The starting design is an 86-residue minibinder against prefoldin subunit alpha from a Candidatus Woesearchaeota archaeon.

Target: MTKQPKPQNEQELQQMYMQLQQIDAQISEIDKELRLIEQKRVEFLKLSEDLEKINDSKANSNSFSNVGAGIFAETKLTNTKEFMINVGANTYVKKSLREVQALLNTQSAELEKAEVQLQQNMQMLNMQAQIIQAEMQKSLGM

Starting design: SKPMSEEEMREAARRLKELKEEGEQTNHLQRVEVDDDDGEEVYTTGSPEAARLRMKLAREFKRSGNLALAKLLFASDDGFFFFLVN

A model of the two together, with the target as the first chain:
Amino acid sequence: MTKQPKPQNEQELQQMYMQLQQIDAQISEIDKELRLIEQKRVEFLKLSEDLEKINDSKANSNSFSNVGAGIFAETKLTNTKEFMINVGANTYVKKSLREVQALLNTQSAELEKAEVQLQQNMQMLNMQAQIIQAEMQKSLGM
Amino acid sequence: SKPMSEEEMREAARRLKELKEEGEQTNHLQRVEVDDDDGEEVYTTGSPEAARLRMKLAREFKRSGNLALAKLLFASDDGFFFFLVN
């Protein structure tokens, strides 16, 4: 009396299910990355606009700066035309508005390239998932 | 002068991290003279040696195009955002 072999269709379905879970995880990670990229692009645009407002403002206008715990000190911007940019290793460089905006534009272009690549990767993963789902439906007789 | 090899860039990056960890940070910006003749005003709150090394490394990464190595070595630095573009 021969033992009936375990159905290969069951093992194949388990493998397909595992592939779908892996694809779903990859899509979730890409979606998080795309949201972070969009947030950074919005932040760069807002930052560029805010720097323009500072650059166009009158120097030595009074303002208040938060020094912590809701305590403010009166301050003035003695120079509204130049900015000090942290470039790493406790190193700073002085840049004009146009120079800072050029730096922001370069970084925004790099983010756009990354965004396009991630969108293409997500589209490919979605197509792979659709193929696997269709194969699973055929195996289940749906 | 001779371009830096990848091994030399890795050693310089380690030296830069050592200088940052060794150095005392101040509350004021100190002007640093840099060998590069682009007229850029460079300041530091730490060691002038570290600032000069940072400026040299950034030029070498830019020249070599090895952005992957730069990201590997410096992704956690507070100023990394502008490190590769300046």
């Amino acid at each position: 009396m021969t033992k009936q072999p375990k159905p290969q269709n069951e093992q194949e379905l388990q493998q397909m299910y595992m592939q779908l879970q892996q694809i779903d995880a990859q899509i979730s990670e890409i979606d998080k990355e795309l949201r972070l990229i969009e947030q950074k692009r919005v932040e760069f645009l807002k930052l560029s606009e805010d720097l323009e407002k500072i650059n166009d403002s009158k120097a030595n206008s009074n303002s208040f700066s938060n020094v912590g715990a809701g305590i403010f000190a009166e301050t003035k911007l003695t120079n509204t035309k130049e900015f000090m940019i942290n470039v790493g290793a406790n190193t700073y460089v002085k840049k004009s508005l146009r120079e800072v905006q050029a730096l922001l534009n370069t970084q925004s272009a790099e983010l756009e390239k990354a965004e396009v690549q991630l969108q293409q990767n997500m589209q490919m993963l979605n197509m792979q998932a659709q193929i696997i789902q269709a194969e699973m439906q055929k195996s289940l007789g749906m | 002068s001779k371009p830096m090899s990848e091994e030399e860039m890795r050693e310089a990056a380690r030296r830069l991290k050592e200088l940052k960890e060794e150095g005392e940070q101040t509350n004021h910006l100190q002007r640093v003279e840099v060998d590069d003749d682009d007229g850029e005003e460079v300041y530091t709150t730490g060691s002038p040696e570290a600032a000069r090394l940072r400026m040299k490394l950034a030029r070498e990464f830019k020249r070599s195009g090895n952005l992957a190595l730069a990201k590997l070595l410096f992704a956690s630095d507070d100023g990394f955002f502008f490190f590769l573009v300046n």

The binder sits on a target hairpin that turns at Ala89 and Asn90. Binder Tyr43 and its neighbours pair with the hairpin's edge, with Glu40 and Glu41 forming salt bridges to target Lys95 and Lys94. The binder's second helix covers target Thr91 and Val93, and its fourth reaches the target helix bearing Leu103. All structures and changes in binding described here are predictions, not measurements.

## Step 1: Four scattered sites

Leu16 to Phe, Lys20 to Asp, Val42 to Ala and Gly79 to Leu are together predicted to impair binding. Leu16 rests on target Ala89 in the starting design, while the other three only graze the hairpin. The variant cannot be placed reliably, so the cause is unresolved.

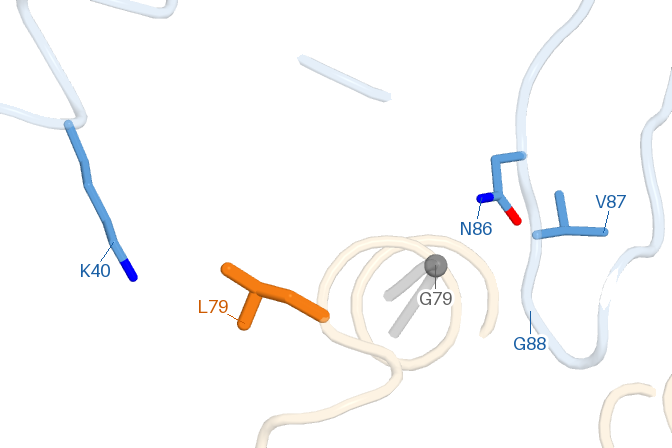
Gly79 to Leu overlaid on the earlier pose near target Asn86, Val87 and Gly88, with the old side chain gray, the new orange and the target blue. Each close-up shows one of several predicted models, with close polar atoms joined by dashes; a bond that most other predictions lack is treated as absent in the text.

## Step 2: Positions 51, 77 and 82

With Ala51 to Met, Asp77 to Met and Phe82 to Trp, the design ranks far lower. The original residues contact target Thr91, the Gly88–Ala89 stretch and a hydrophobic patch around Leu103, respectively. All three grow, so crowding is plausible, but no dependable pose confirms it.

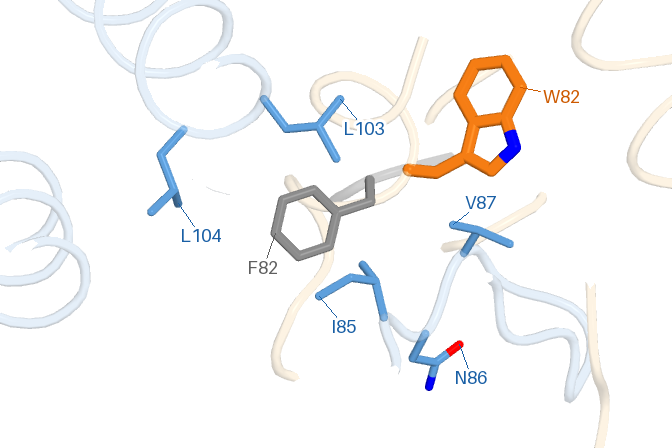
Phe82 to Trp overlaid on the earlier pose, beside target Ile85, Val87 and Leu103.

## Step 3: Positions 25, 51 and 83

Gln25 to Tyr, Ala51 to Met and Phe83 to His have a strongly negative predicted effect. Gln25 originally lies against target Asn90, and Phe83 skims target Val87. The binder's placement again becomes uncertain, and the shared Met51 is a suspect.

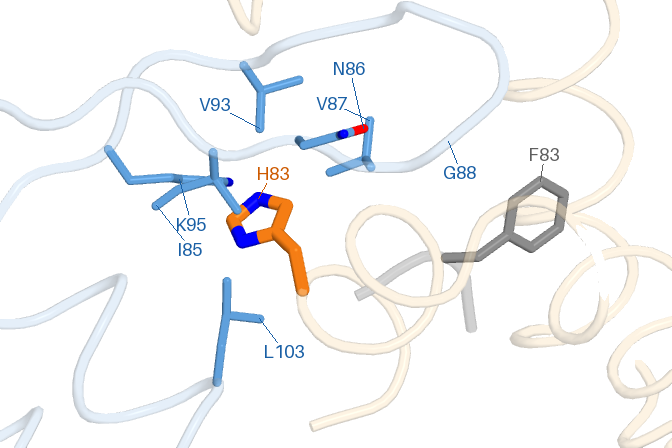
Phe83 to His overlaid on the earlier pose, near target Val87 and Gly88.

## Step 4: The binder's tail

Phe82 to Arg with Asn86 to Phe leaves predicted binding about unchanged. Position 82 gives up its hydrophobic packing, and position 86 its hydrogen bond to target Lys95. Binder Phe80 and Phe81 find new contacts, which may compensate. The starting design remains the current lead.

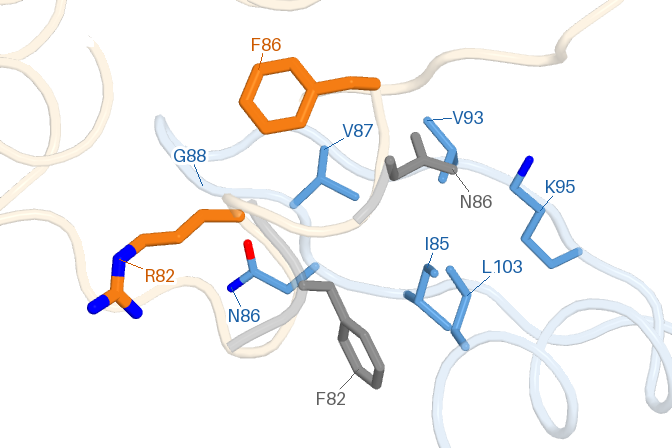
Phe82 to Arg and Asn86 to Phe, with target Ile85, Val87, Lys95 and Leu103.

## Step 5: Position 51

Ala51 to Leu alone makes the design less likely to bind, by the model. Alanine's methyl group sits against target Thr91, and with leucine no clear pose emerges. The likely reading is that this spot has little room for a larger side chain.

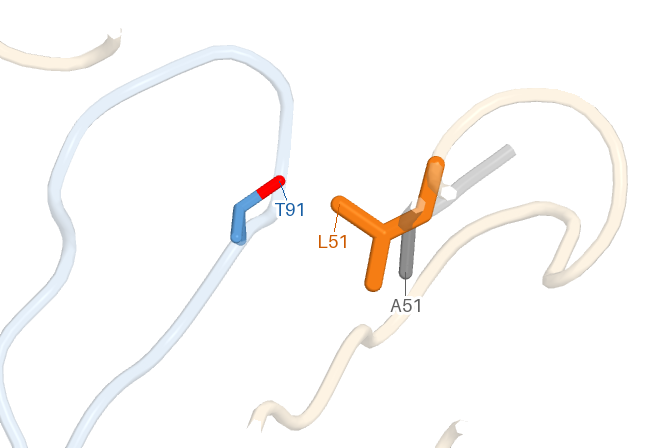
Ala51 to Leu beside target Thr91.

## Step 6: Loops and the fourth helix

Gln25 to Pro, Leu29 to Pro, Glu40 to Asp and Gly79 to Glu are predicted to improve binding, and all four enter the current lead. Asp40 keeps the salt bridge to target Lys95. Elsewhere, contacts thin: position 29 leaves target Met84 and Tyr92, and binder Asp77 and Phe82 lose their hold. The prolines might stiffen their loop, but the contacts do not explain the gain.

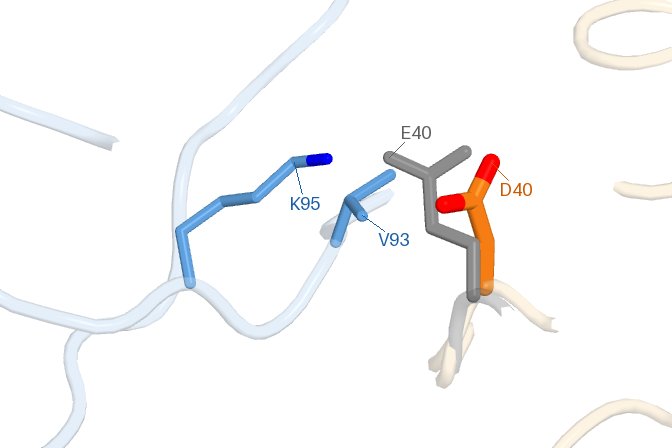
Glu40 to Asp with target Val93 and Lys95.

## Step 7: Positions 44, 50, 82 and 84

The design ranks far below the current lead with Thr44 to Gln, Ala50 to Lys, Phe82 to Met and Leu84 to Gln. Of the original four, only Thr44 makes a firm contact, a hydrogen bond to the backbone of target Asn90. Longer glutamine may not reproduce it, though the pose is too uncertain to tell.

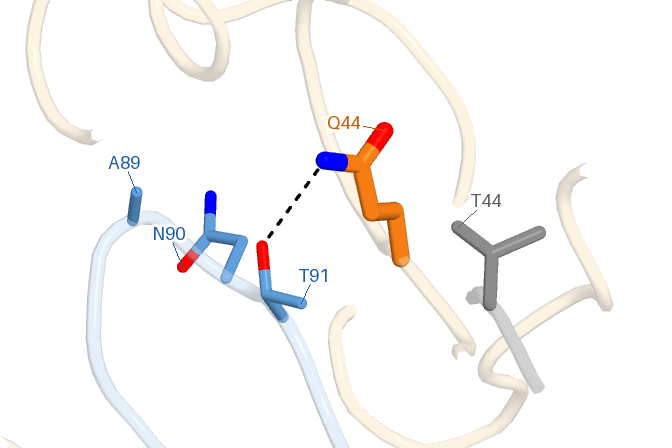
Thr44 to Gln beside target Ala89, Asn90 and Thr91.

## Step 8: The strand and the terminus

Tyr43 to Val and Asn86 to Leu are predicted to diminish binding. Val43 preserves the backbone pairing with target Tyr92 and the contact with Met84, but loses tyrosine's packing and hydrogen bond with target Lys94. Leu86 gains a contact with target Thr106, apparently too little to offset that.

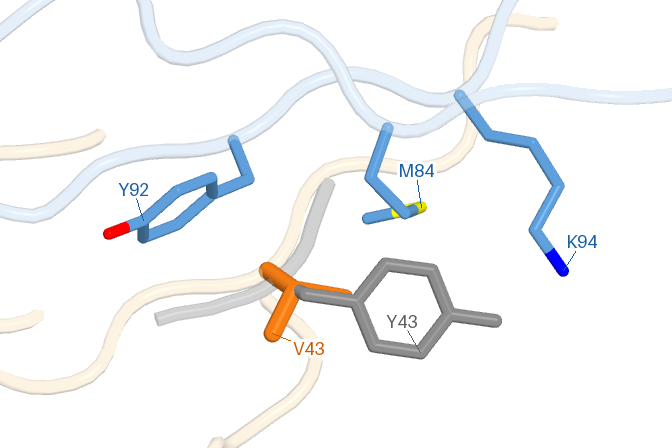
Tyr43 to Val with target Met84, Tyr92 and Lys94.

## Step 9: The first and fourth helices

For Lys20 to Val, Asp78 to Pro and Phe82 to Ala, the predicted effect is positive, and all three are carried forward. Val20 and Ala82 replace residues without lasting contacts, settling on target Ala89 and on Leu103 and Thr106, respectively. Pro78 only brushes target Gln107, while binder Lys71 gains a salt bridge to target Glu110. Smaller side chains may let the helices seat more closely, though credit cannot be divided.

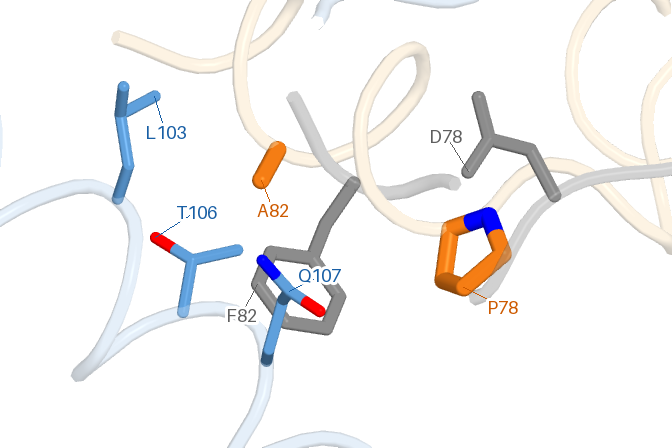
Phe82 to Ala and Asp78 to Pro near target Leu103, Thr106 and Gln107, with the old binder overlaid on the new pose.

## Step 10: Position 54

Arg54 to Leu is predicted to boost binding and joins the current lead. Arginine hydrogen-bonds to the backbone of target Val87, whereas leucine simply packs against Val87, Gly88 and Thr91. This small, uncharged surface probably suits a compact hydrophobic residue better than a partly buried charge.

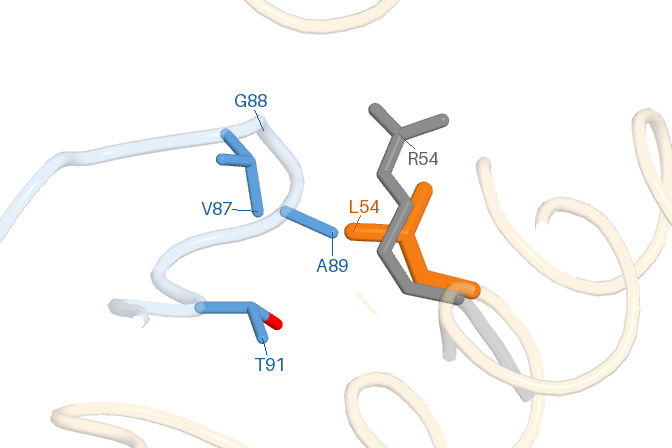
Arg54 to Leu with target Val87, Gly88, Ala89 and Thr91.

## Step 11: Positions 16, 82 and 83

Leu16 to Pro, Ala82 to Ser and Phe83 to Met make binding much less likely, by the model. The pose shifts: Pro16 leaves target Ala89, Ser82 leaves target Leu103 and Thr106, and Met83 trades target Val87, Val93 and Lys95 for Leu103 and Gln107. Proline may also disrupt the first helix, so several causes are possible.

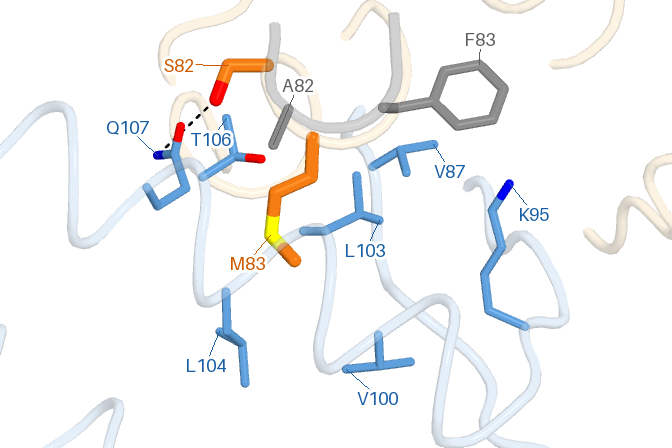
Phe83 to Met and Ala82 to Ser, with target Val87, Lys95, Leu103 and Thr106.

## Step 12: Positions 43, 51 and 78

Tyr43 to Trp, Ala51 to Tyr and Pro78 to Asn rank far lower. The model finds no convincing placement. A ring in alanine's tight spot against target Thr91 is a likely cause, although tryptophan could also disturb the strand beside target Met84 and Tyr92.

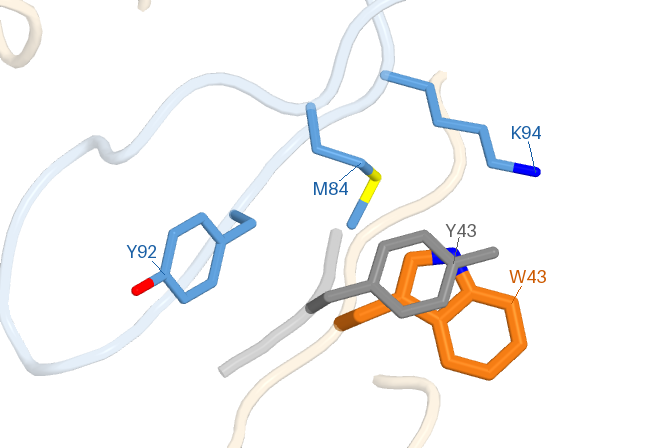
Tyr43 to Trp with target Met84, Tyr92 and Lys94.

## Step 13: A polar residue at 51

Ala51 to Gln is predicted to impair binding severely. Glutamine adds a hydrogen bond to target Thr91, but the binder shifts, and its Leu16 and Val20 both lose target Ala89 as Pro29 gains Met84 and Tyr92. As with leucine, size seems to be the problem, and a new hydrogen bond does not pay for it.

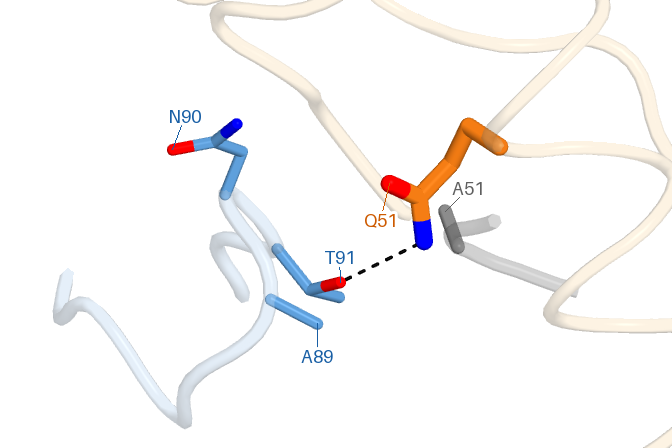
Ala51 to Gln with target Ala89, Asn90 and Thr91.

## Step 14: Position 78

The predicted effect of Pro78 to Glu is negative. Neither residue makes much contact, yet binder Lys71 loses its salt bridge to target Glu110, and Ala82 loses target Leu103. Binder Glu41 also nears the like-charged target Glu82. Proline probably acts indirectly, by positioning the start of the fourth helix.

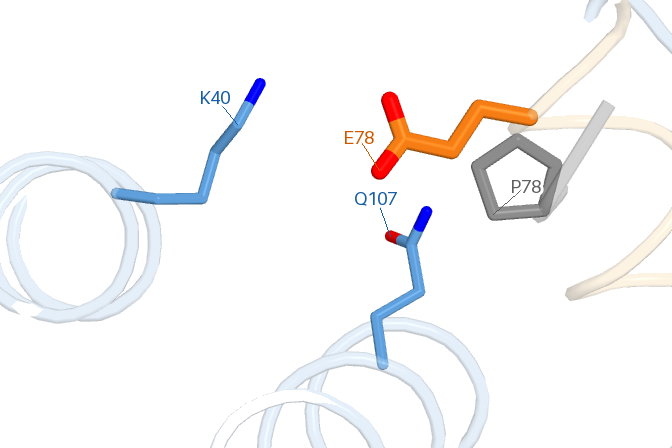
Pro78 to Glu with target Lys40 and Gln107.

## Step 15: Positions 77 and 84

With Asp77 to Met and Leu84 to Val, the design ranks higher and becomes the current lead. Methionine lies on target Gly88, where aspartate had no stable contact, and binder Leu54 and Glu79 gain target Ala89 and Val87, respectively. Position 84 stays off the target, making Met77 the likelier contributor. Its presence in step 2 shows how accompanying substitutions can obscure a residue's value.

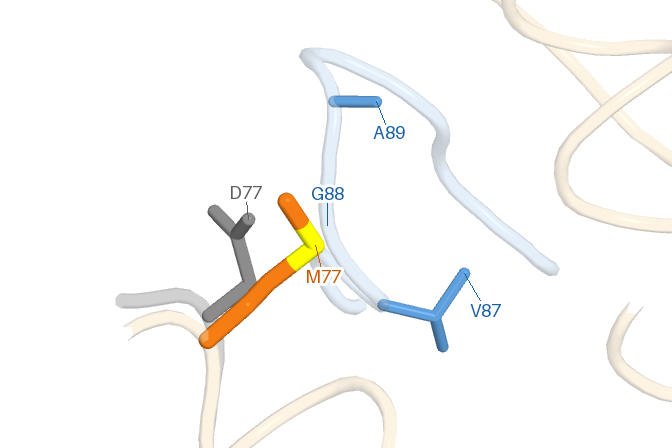
Asp77 to Met with target Val87, Gly88 and Ala89.

## Step 16: Positions 41, 54 and 77

Glu41 to Met, Leu54 to Tyr and Met77 to Phe are predicted to diminish binding. Met41 avoids the repulsion from target Glu82 but forfeits the salt bridge to target Lys94. Tyr54 restores the hydrogen bond to target Val87, while Phe77 moves from target Gly88 to Ala89, which binder Leu16 loses. Either the missing charge or crowding at the turn could be responsible.

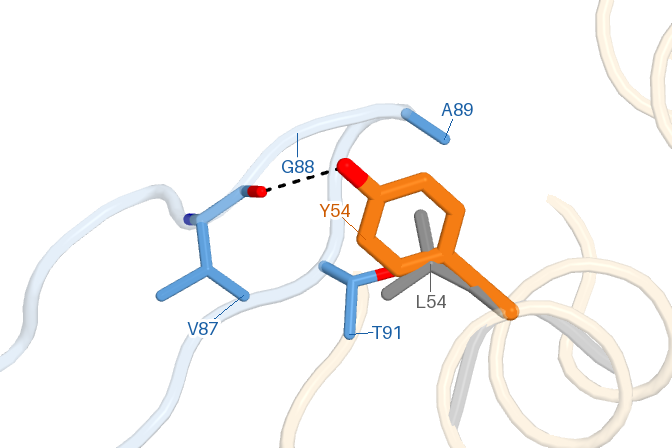
Leu54 to Tyr with target Val87, Gly88, Ala89 and Thr91.

## Step 17: Positions 16, 40, 41 and 77

Leu16 to Phe, Asp40 to Asn, Glu41 to Leu and Met77 to Phe have a large negative predicted effect. They remove the acids that pair with target Lys95 and Lys94 and add two rings near the turn. Without a trustworthy pose, these effects cannot be separated.

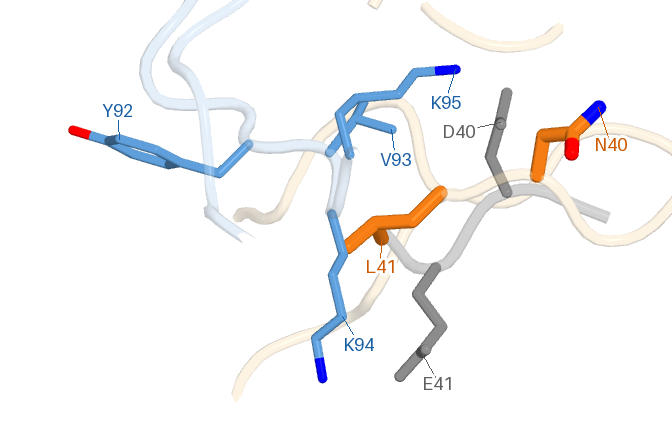
Glu41 to Leu and Asp40 to Asn overlaid on the earlier pose, near target Lys94 and Lys95.

## What the predictions favor

The best design comes from step 15 and carries the substitutions of steps 6, 9, 10 and 15. It ranks far above the start, with a confidently predicted interface.

Final design: SKPMSEEEMREAARRLKELVEEGEPTNHPQRVEVDDDDGDEVYTTGSPEAARLLMKLAREFKRSGNLALAKLLFASMPEFFAFVVN

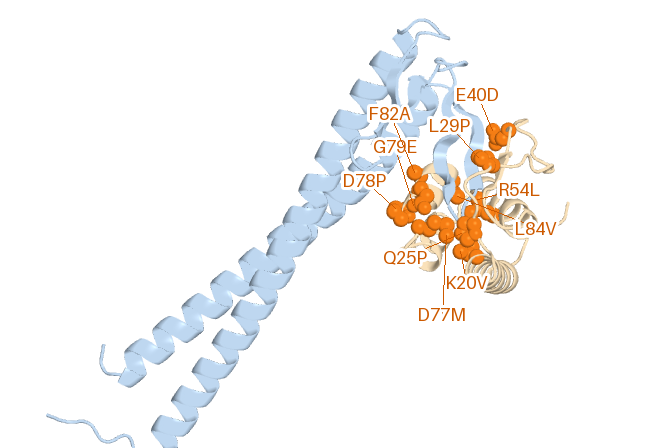
The final complex, with the target pale blue, the binder pale orange and side chains that differ from the start as orange spheres.

The predictions favor a binder that pairs its backbone with the target hairpin at Asn90, Tyr92 and Lys94. Along that edge they favor acids at binder positions 40 and 41 facing the target's lysines, tyrosine at 43 over target Met84, and threonine at 44. Around target Val87 to Thr91, they favor nonaromatic hydrophobic residues: binder Leu16, Val20, Leu54 and Met77, with little alanine at 51. The fourth helix fares best with Pro78 at its start, Ala82 against target Leu103 and Thr106, and Phe83 on target Val87 and Val93, while binder Lys71 pairs with target Glu110.

Single substitutions support Ala51, Leu54 and Pro78; the other preferences are inferred from grouped changes and contacts. The predictions argue most clearly against enlarging position 51, and more tentatively against adding rings around the turn, removing the two acids or trading snug packing for an extra hydrogen bond.